# Mutating a minibinder against a type I restriction modification specificity protein

The target is a bacterial type I restriction modification DNA specificity domain-containing protein.

Target sequence: MGTNCLSNYKICDLNKVVWFQEGPGVRKNQFRTSGVKLLNVGNICDRKLVLDKTSIYISEEEAYGKYKHFLVDEGDLLIASSGIKVEYFDKKITFAEKKHLPLCMNTSTIRFKVIDKDVLDINYFRYFLTSKYFTRQIQFHITGSAQLNFGPSHLNKMKIILPLISEQRRIAERLDKVQKLIALQKNNLRS

Starting binder sequence: MDPLEKLEQLLIAIIFAGSVSGSGFFEIDGKEIPVTIFLDDDDIVYFRDENGKLVKRFSWEEFLDFLEKKIRRILREERKKE

Co-folded model of the target and the binder:
């Protein structure tokens, strides 16, 4: 469903402007009580990464060996990609910070990196993931479900609305102010 | 979907789509009316009624102040349901 406002923006393949990776299938017999933390869908809540909610690790040997390409980097954008109602997807998007590391990706989680910061702003992209333009593309491929369940094969078929970088930053800045306002009012009245 | 999440989704739609997008119910002069919301390139927000008549015009900062009042009203209504 295009609109007249979208006719002035470049539309391109998502995989031309962002790199993405889903975590590996780590088997249950590889789970440990110490080592490198294994990211779980439940660790991404209310737009924050809360790692102490789970006690699942993999050995340092495996993390820095066969899974070294799945270790999270500072600034990676993380999402939960499975078992999530569309209306709650916005709460399942967060950034990795230095304090969260070391951390290993797992299945049902996806990380993103911007390929060229002069072409795509990561904060704009974070909000794009919550747009109806993005979520309707996912729902088109996942028939009959109110829950999102997608991976890299679906993301390879997606398009992104890509305005000039200055406009992307302006859009993200406006949305940051709105989200900050909402969060502040919630905390003031509910705490 | 709770009312604050609905409001946030509407605002995402308006800001992402540019100057022509989005409608919702807002309190104007003590009355909840449906309005269409436009955001222009100079960060001016326009509310128009169902007939296209301009009913409110905000700078961006005035719009944020207006939203703060709506958010606080929504939160107060949620407390009454406790």
């Amino acid at each position: 469903m295009g609109t007249n406002c979208l006719s002035n923006y470049k539309i391109c393949d998502l995989n031309k402007v962002v790199w993405f990776q889903e975590g590996p299938g780590v088997r249950k017999n590889q789970f440990r009580t110490s080592g490198v933390k294994l990211l779980n869908v439940g660790n991404i809540c209310d737009r924050k990464l809360v790692l102490d909610k789970t006690s699942i690790y993999i050995s340092e040997e495996e993390a820095y060996g066969k899974y070294k390409h799945f270790l999270v980097d500072e600034g990676d954008l993380l999402i939960a990609s499975s078992g999530i109602k569309v209306e709650y997807f916005d709460k399942k998007i967060t950034f990795a910070e230095k304090k969260h590391l070391p951390l290993c990706m797992n299945t049902s989680t996806i990380r993103f990196k911007v390929i060229d910061k002069d072409v795509l702003d990561i904060n704009y992209f974070r909000y794009f993931l919550t747009s109806k333009y993005f979520t309707r593309q996912i729902q088109f491929h996942i028939t009959g479900s109110a829950q999102l369940n997608f991976g890299p094969s679906h993301l390879n078929k997606m398009k992104i609305i890509l305005p000039l970088i200055s406009e992307q930053r302006r859009i993200a800045e406006r949305l940051d102010k709105v989200q900050k306002l909402i969060a502040l009012q919630k905390n003031n009245l509910r705490s | 979907m709770d009312p604050l999440e609905k409001l946030e989704q509407l605002l995402i739609a308006i800001i992402f789509a540019g100057s022509v997008s989005g409608s919702g119910f807002f309190e104007i002069d003590g009355k909840e009316i449906p309005v269409t919301i436009f955001l222009d390139d100079d960060d001016i927000v326009y509310f128009r009624d169902e007939n296209g008549k301009l009913v409110k015009r905000f700078s961006w900062e005035e719009f944020l102040d207006f939203l703060e009042k709506k958010i606080r009203r929504i939160l107060r209504e949620e407390r009454k349901k406790e």

All structures and binding changes here come from a computational prediction of each variant's interface, and none is measured.

## Step 1: L to I at position 4, L to T at position 39

The variant with I4 and T39 is predicted to lose affinity, so the starting design remains the incumbent. Binder L4, in the first helix, rests against target K186, while L39, on a binder strand, only grazes target R174. The variant cannot be placed reliably on the target, so there are no new contacts to show which mutation is responsible.

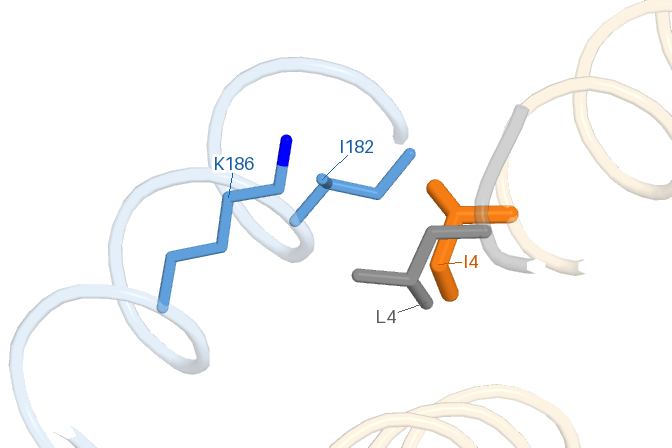
L to I at position 4 near target I182 and K186, with the old side chain gray, the new one orange and target residues blue. The close-ups each come from a single predicted structure, whose polar contacts are dashed; some don't hold up in repeat predictions, and the text doesn't count them.

## Step 2: D to E at position 43, E to P at position 61, L to I at position 75

These changes loosen the binder's predicted hold and are dropped. In the incumbent, D43 forms salt bridges with target R170 and R174, E61 pairs with target K177, and L75 lies against target Q185, K186 and L189. No dependable pose emerges. Proline removes a charge and may disrupt the second helix, but its effect is not isolated.

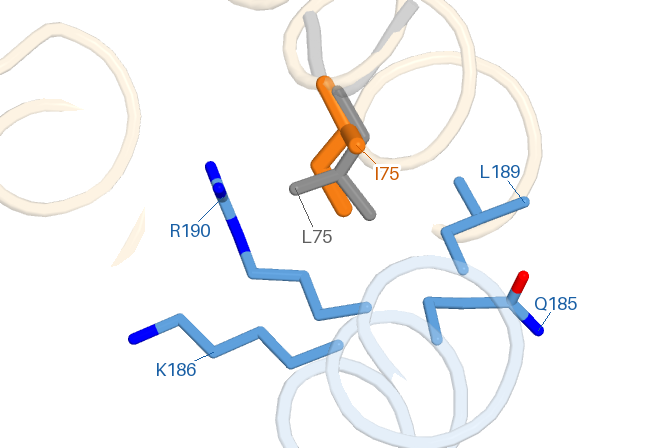
L to I at position 75, overlaid on the incumbent's pose, with target Q185, K186, L189 and R190.

## Step 3: G to P at position 18, D to E at position 41

With P18 and E41, predicted binding goes up, and this becomes the incumbent. Both sit in binder loops. G18 has no stable contact, whereas P18 brushes target Y9, and E41 keeps the backbone hydrogen bond that D41 makes to target R170. Such small differences explain little, though proline may help by stiffening its loop.

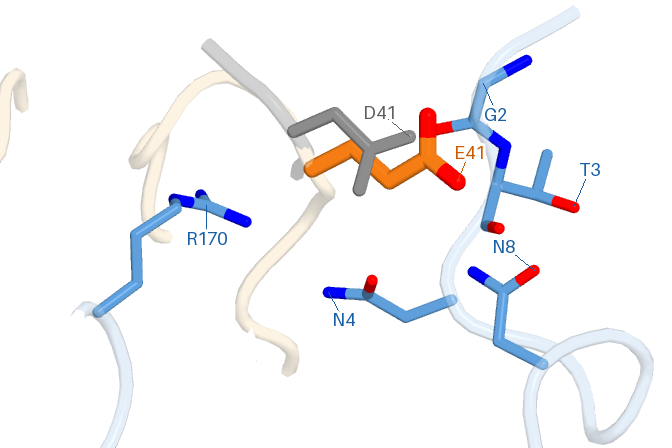
D to E at position 41, with target G2, T3, N4, N8 and R170.

## Step 4: E to W at position 5, P to R at position 18

The W5 and R18 variant is expected to lose affinity and is set aside. Binder position 5 trades a salt bridge with target K91 for packing against target E87. R18 pairs with target E167 but brings its positive charge close to target R170 and R174, which may cancel that benefit. The binder also shifts, and its E8 loses a salt bridge to target R47.

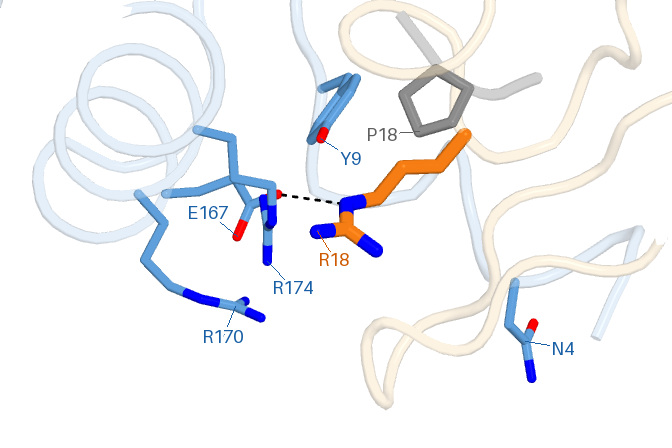
P to R at position 18, with target N4, Y9, E167, R170 and R174.

## Step 5: L to V at position 11, I to L at position 15, F to I at position 16

The modelled hold on the target becomes much tighter, and all three mutations carry forward. In the binder's first helix, position 11 moves from target V178 to L175, and position 15 keeps target R174 and L175 while leaving I171. Just past the helix, I16 meets target Y124, Y127 and F128 as F16 does, but no longer reaches S131.

Binder I12 now touches that serine, and binder Q9 gains a hydrogen bond to the backbone of target T130. Some packing on target I182 and the hydrogen bond to target R170 are lost. The reshaped hydrophobic face plausibly seats better against the aromatic patch, though the credit belongs to the set.

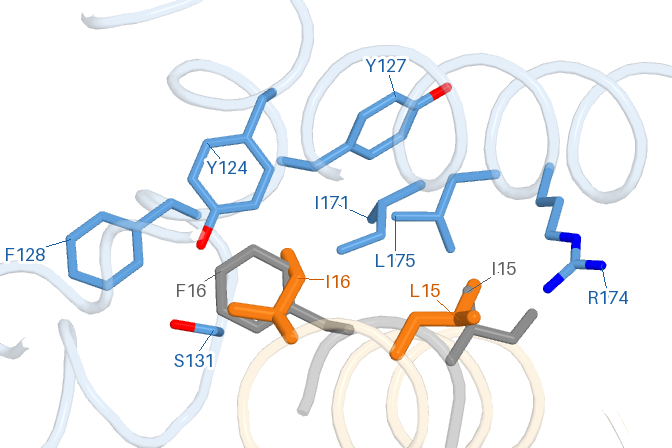
F to I at position 16 and I to L at position 15, with target Y124, Y127, F128, S131, I171, R174 and L175.

## Step 6: E to D at position 50, R to K at position 72, R to A at position 79

Predicted binding stays about level, and the incumbent stands. Binder loop position 50 has no lasting contact either way. K72 still leans on target Q185 but lacks the arginine's hydrogen bond, and A79 gives up packing and a hydrogen bond at target L189. These contacts from the end of the second helix appear dispensable.

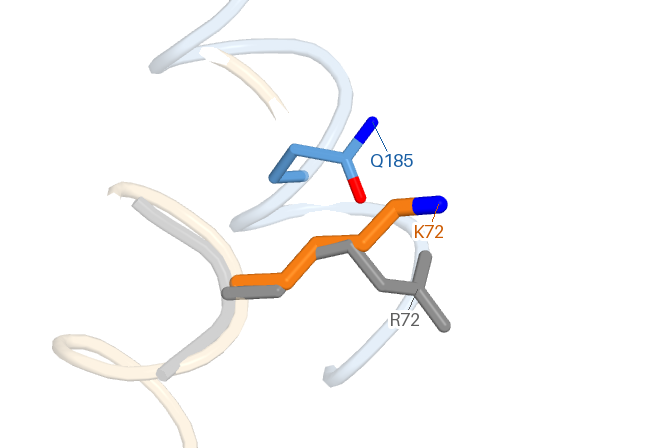
R to K at position 72, with target Q185.

## Step 7: R to K at position 72, R to E at position 76

The K72 and E76 variant is predicted to roughly match the incumbent's affinity and is not adopted. Lysine again keeps the packing on target Q185 without the hydrogen bond. Binder position 76 goes from no regular contact to skimming target L189, so the reversed charge probably has little to act on.

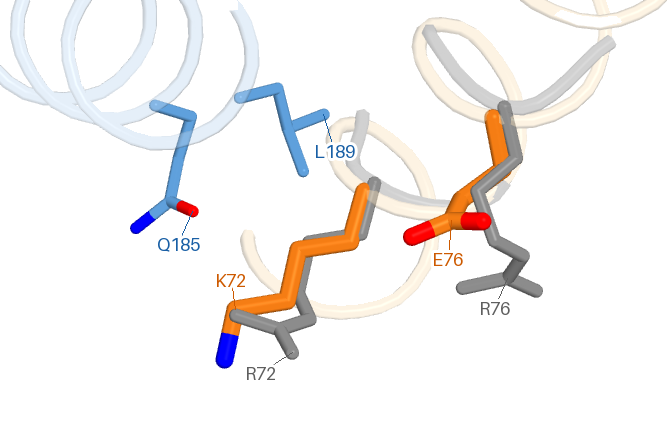
R to K at position 72 and R to E at position 76, with target Q185 and L189.

## Step 8: L to W at position 39, D to W at position 43, W to Q at position 60, R to Q at position 72

The computed hold is far looser, and the incumbent stays. Three of the replaced residues meet target R174: L39 lightly, D43 through a salt bridge and W60 through packing. The other, R72, hydrogen bonds to target Q185. The variant has no trustworthy pose, but taking both an acid and an aromatic ring away from target R174 is a likely cost.

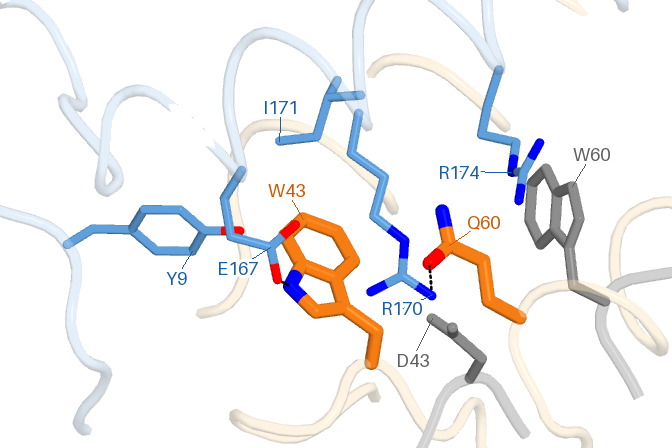
D to W at position 43 and W to Q at position 60, with target Y9, E167, R170, I171 and R174.

## Step 9: I to F at position 16, L to V at position 39

With F16 and V39, predicted binding falls sharply, and neither is kept. F16 touches target Y124, Y127 and F128 as I16 does and adds S131, but binder Q9 loses its hydrogen bond to target T130. Binder position 39 grazes target R174 either way. This mirrors step 5 and suggests that the bulky ring hinders seating of the first helix, although valine could also contribute.

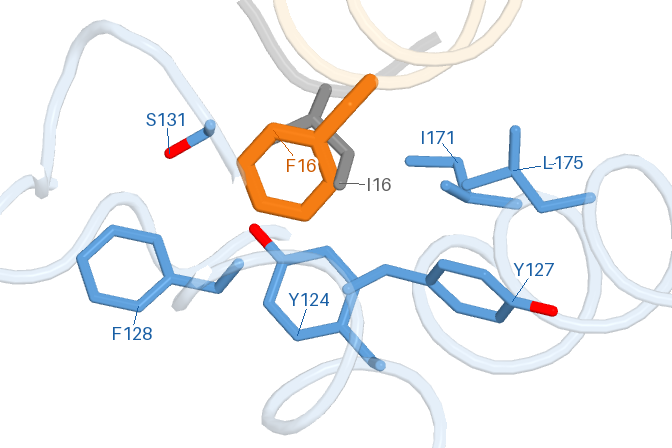
I to F at position 16, with target Y124, Y127, F128, S131, I171 and L175.

## Step 10: L to V at position 10, L to A at position 75

The V10 and A75 variant is predicted to gain affinity and becomes the incumbent. Binder position 10 has no consistent contact before or after, and A75 retains target Q185 while releasing K186 and L189. Binder L4 picks up target I182 and K186, and binder V11 adds target V178, though binder E68 and R72 lose hydrogen bonds to target Q185. Smaller side chains may let the first helix settle closer.

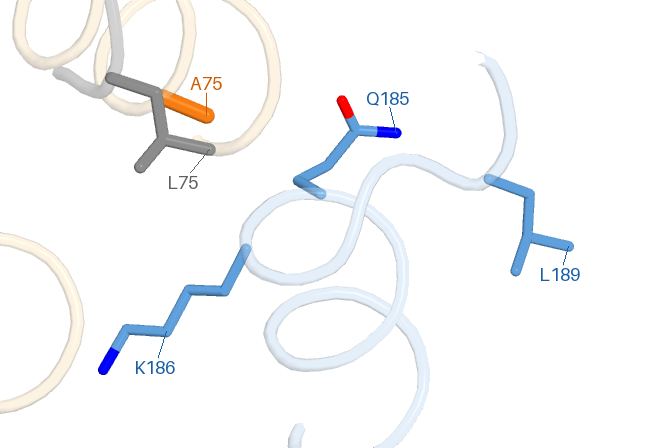
L to A at position 75, with target Q185, K186 and L189.

## Step 11: L to M at position 4, Q to E at position 9, P to L at position 18

These mutations greatly loosen the predicted hold and are discarded. Each alters a contact residue: L4 sits on target I182 and K186, Q9 bonds to the backbone of target T130, and P18 now rests on target Y9 and I161. Glutamate's side chain cannot donate a hydrogen bond as glutamine's can, but without a reliable pose that is only one candidate cause.

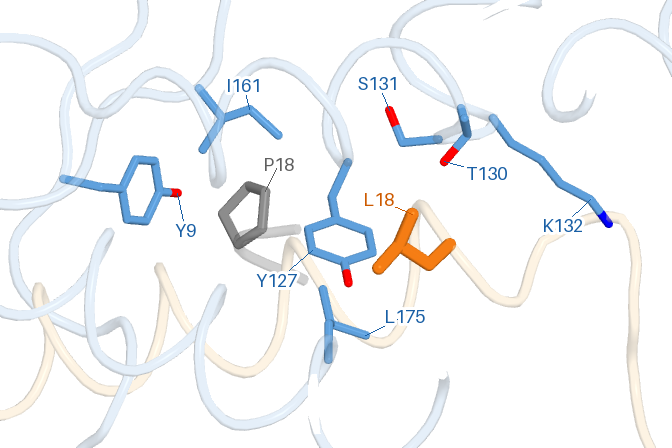
P to L at position 18, overlaid on the incumbent's pose, with target Y9, Y127, T130, S131, K132, I161 and L175.

## Step 12: E to Q at position 8, E to D at position 41, D to E at position 42

Expected binding stays about where it is, so the incumbent is unchanged. Binder Q8 keeps a hydrogen bond to target Q179 but loses both the salt bridge with target R47 and the like-charge approach to target D90, effects that may offset each other. Binder position 41 still just brushes the target's N-terminal segment, and position 42 remains unengaged.

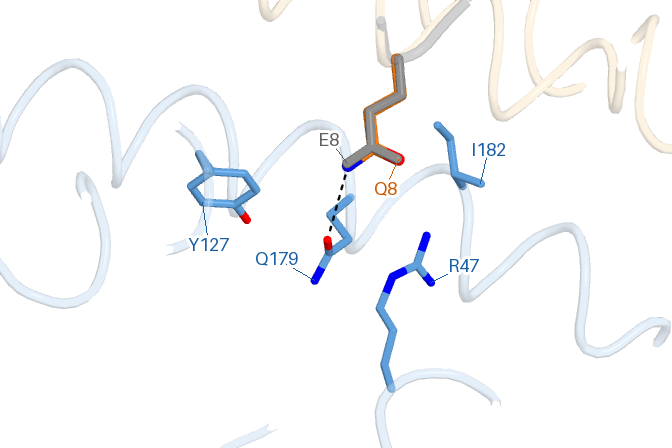
E to Q at position 8, with target R47, Y127, Q179 and I182.

## Step 13: E to I at position 41, L to R at position 67

The I41 and R67 variant is predicted to lose a great deal of affinity and is rejected. The original contacts are faint, E41 with target T3 and S7 and L67 with target V178, and the variant's placement is uncertain. Contacts alone do not explain the drop, though arginine may bring charge into hydrophobic packing around the second helix.

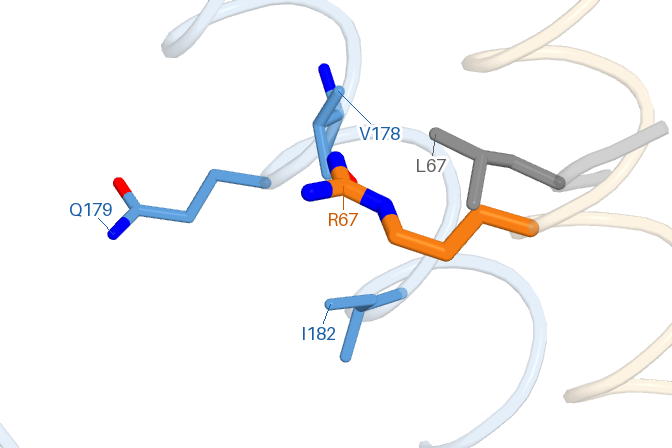
L to R at position 67, overlaid on the incumbent's pose, with target V178, Q179 and I182.

## Step 14: P to L at position 18, D to L at position 43

The two leucines leave the modelled hold much looser, and the incumbent remains. They replace the proline resting on target Y9 and I161 and the aspartate bridging target R170 and R174. No convincing pose results. Leucine offers neither proline's rigidity nor aspartate's charge, and either loss could matter.

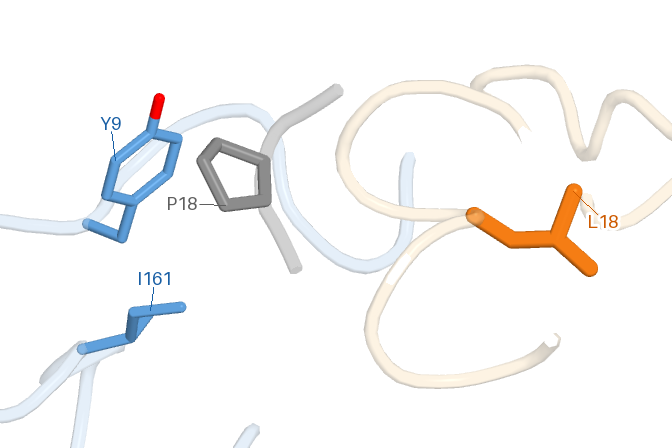
P to L at position 18, overlaid on the incumbent's pose, with target Y9 and I161.

## Step 15: E to Q at position 5, Y to Q at position 46, R to K at positions 57 and 72

Predicted binding goes up, and all four mutations join the incumbent. Binder E5 pairs with target K91 but sits near the like-charged D90. Neutral Q5 instead hydrogen bonds to target D90 and the backbone of E87. Binder positions 46 and 57 have no steady partner, position 72 stays on target Q185, and A17 takes over target Y9 as binder P18 gains target Y133. Relief of charge repulsion is an appealing explanation, but Q5 is not tested alone.

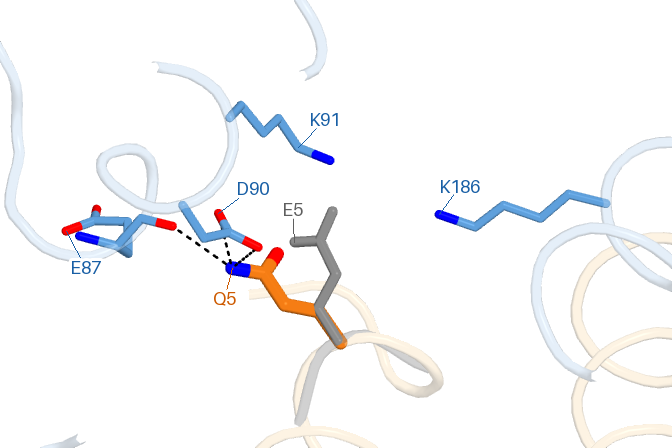
E to Q at position 5, with target E87, D90, K91 and K186.

## Step 16: L to I at position 15, E to Q at position 41

The I15 and Q41 variant is expected to lose affinity and is not kept. I15 holds target L175 but loses R174, while position 41 still makes only glancing contacts. The pose shifts: binder Q9 leaves target T130 for E87 and D90, L4 loses target I182, and E8 loses its hydrogen bond to target Q179. Isoleucine's branch near the backbone may fit less well here, though Q41 could share the blame.

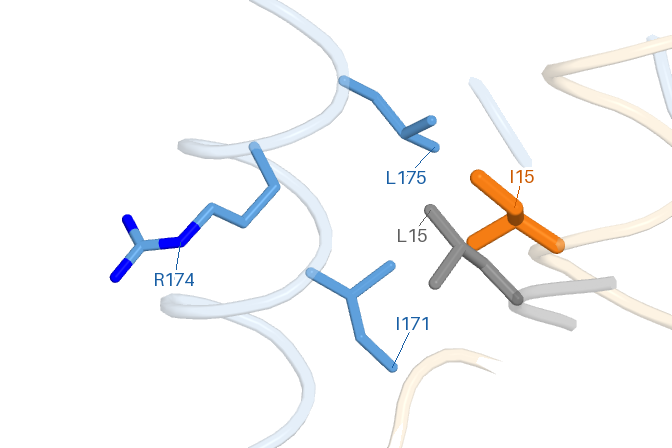
L to I at position 15, with target I171, R174 and L175.

## What this target wants from a binder

The best design is the incumbent from step 15, which combines the mutations of steps 3, 5, 10 and 15. Its interface is confidently modelled, and it is predicted to bind far better than the start.

Final sequence: MDPLQKLEQVVIAILIAPSVSGSGFFEIDGKEIPVTIFLDEDDIVQFRDENGKLVKKFSWEEFLDFLEKKIKRIAREERKKE

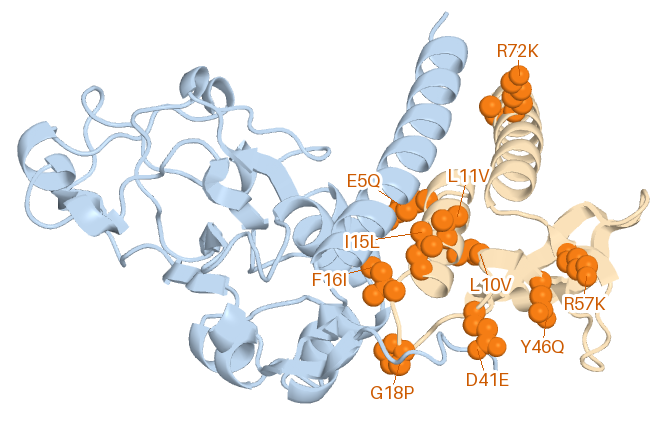
The final complex, with the target pale blue, the binder pale orange and side chains that differ from the start as orange spheres.

The predictions favor an aliphatic binder face, with V11, I12 and L15 around target L175 and I16 against target Y124, Y127 and F128. Beside it, they favor P18 on target Y133 and I161, and neutral amides at binder positions 5 and 9 to hydrogen bond with target D90 and the T130 backbone. Every improved design keeps binder D43 and W60, an acid and an aromatic ring by target R174. The second helix covers target L181, I182 and Q185, notably through I71, and tolerates lysine at 72 and alanine at 75.

The predictions disfavor variants with phenylalanine at binder position 16, isoleucine at 15, leucine or arginine at 18, proline at 61, charge at 9 or 67, or replacements for L4, L39 or D43. Because every step changes several residues, these preferences are inferences from combinations.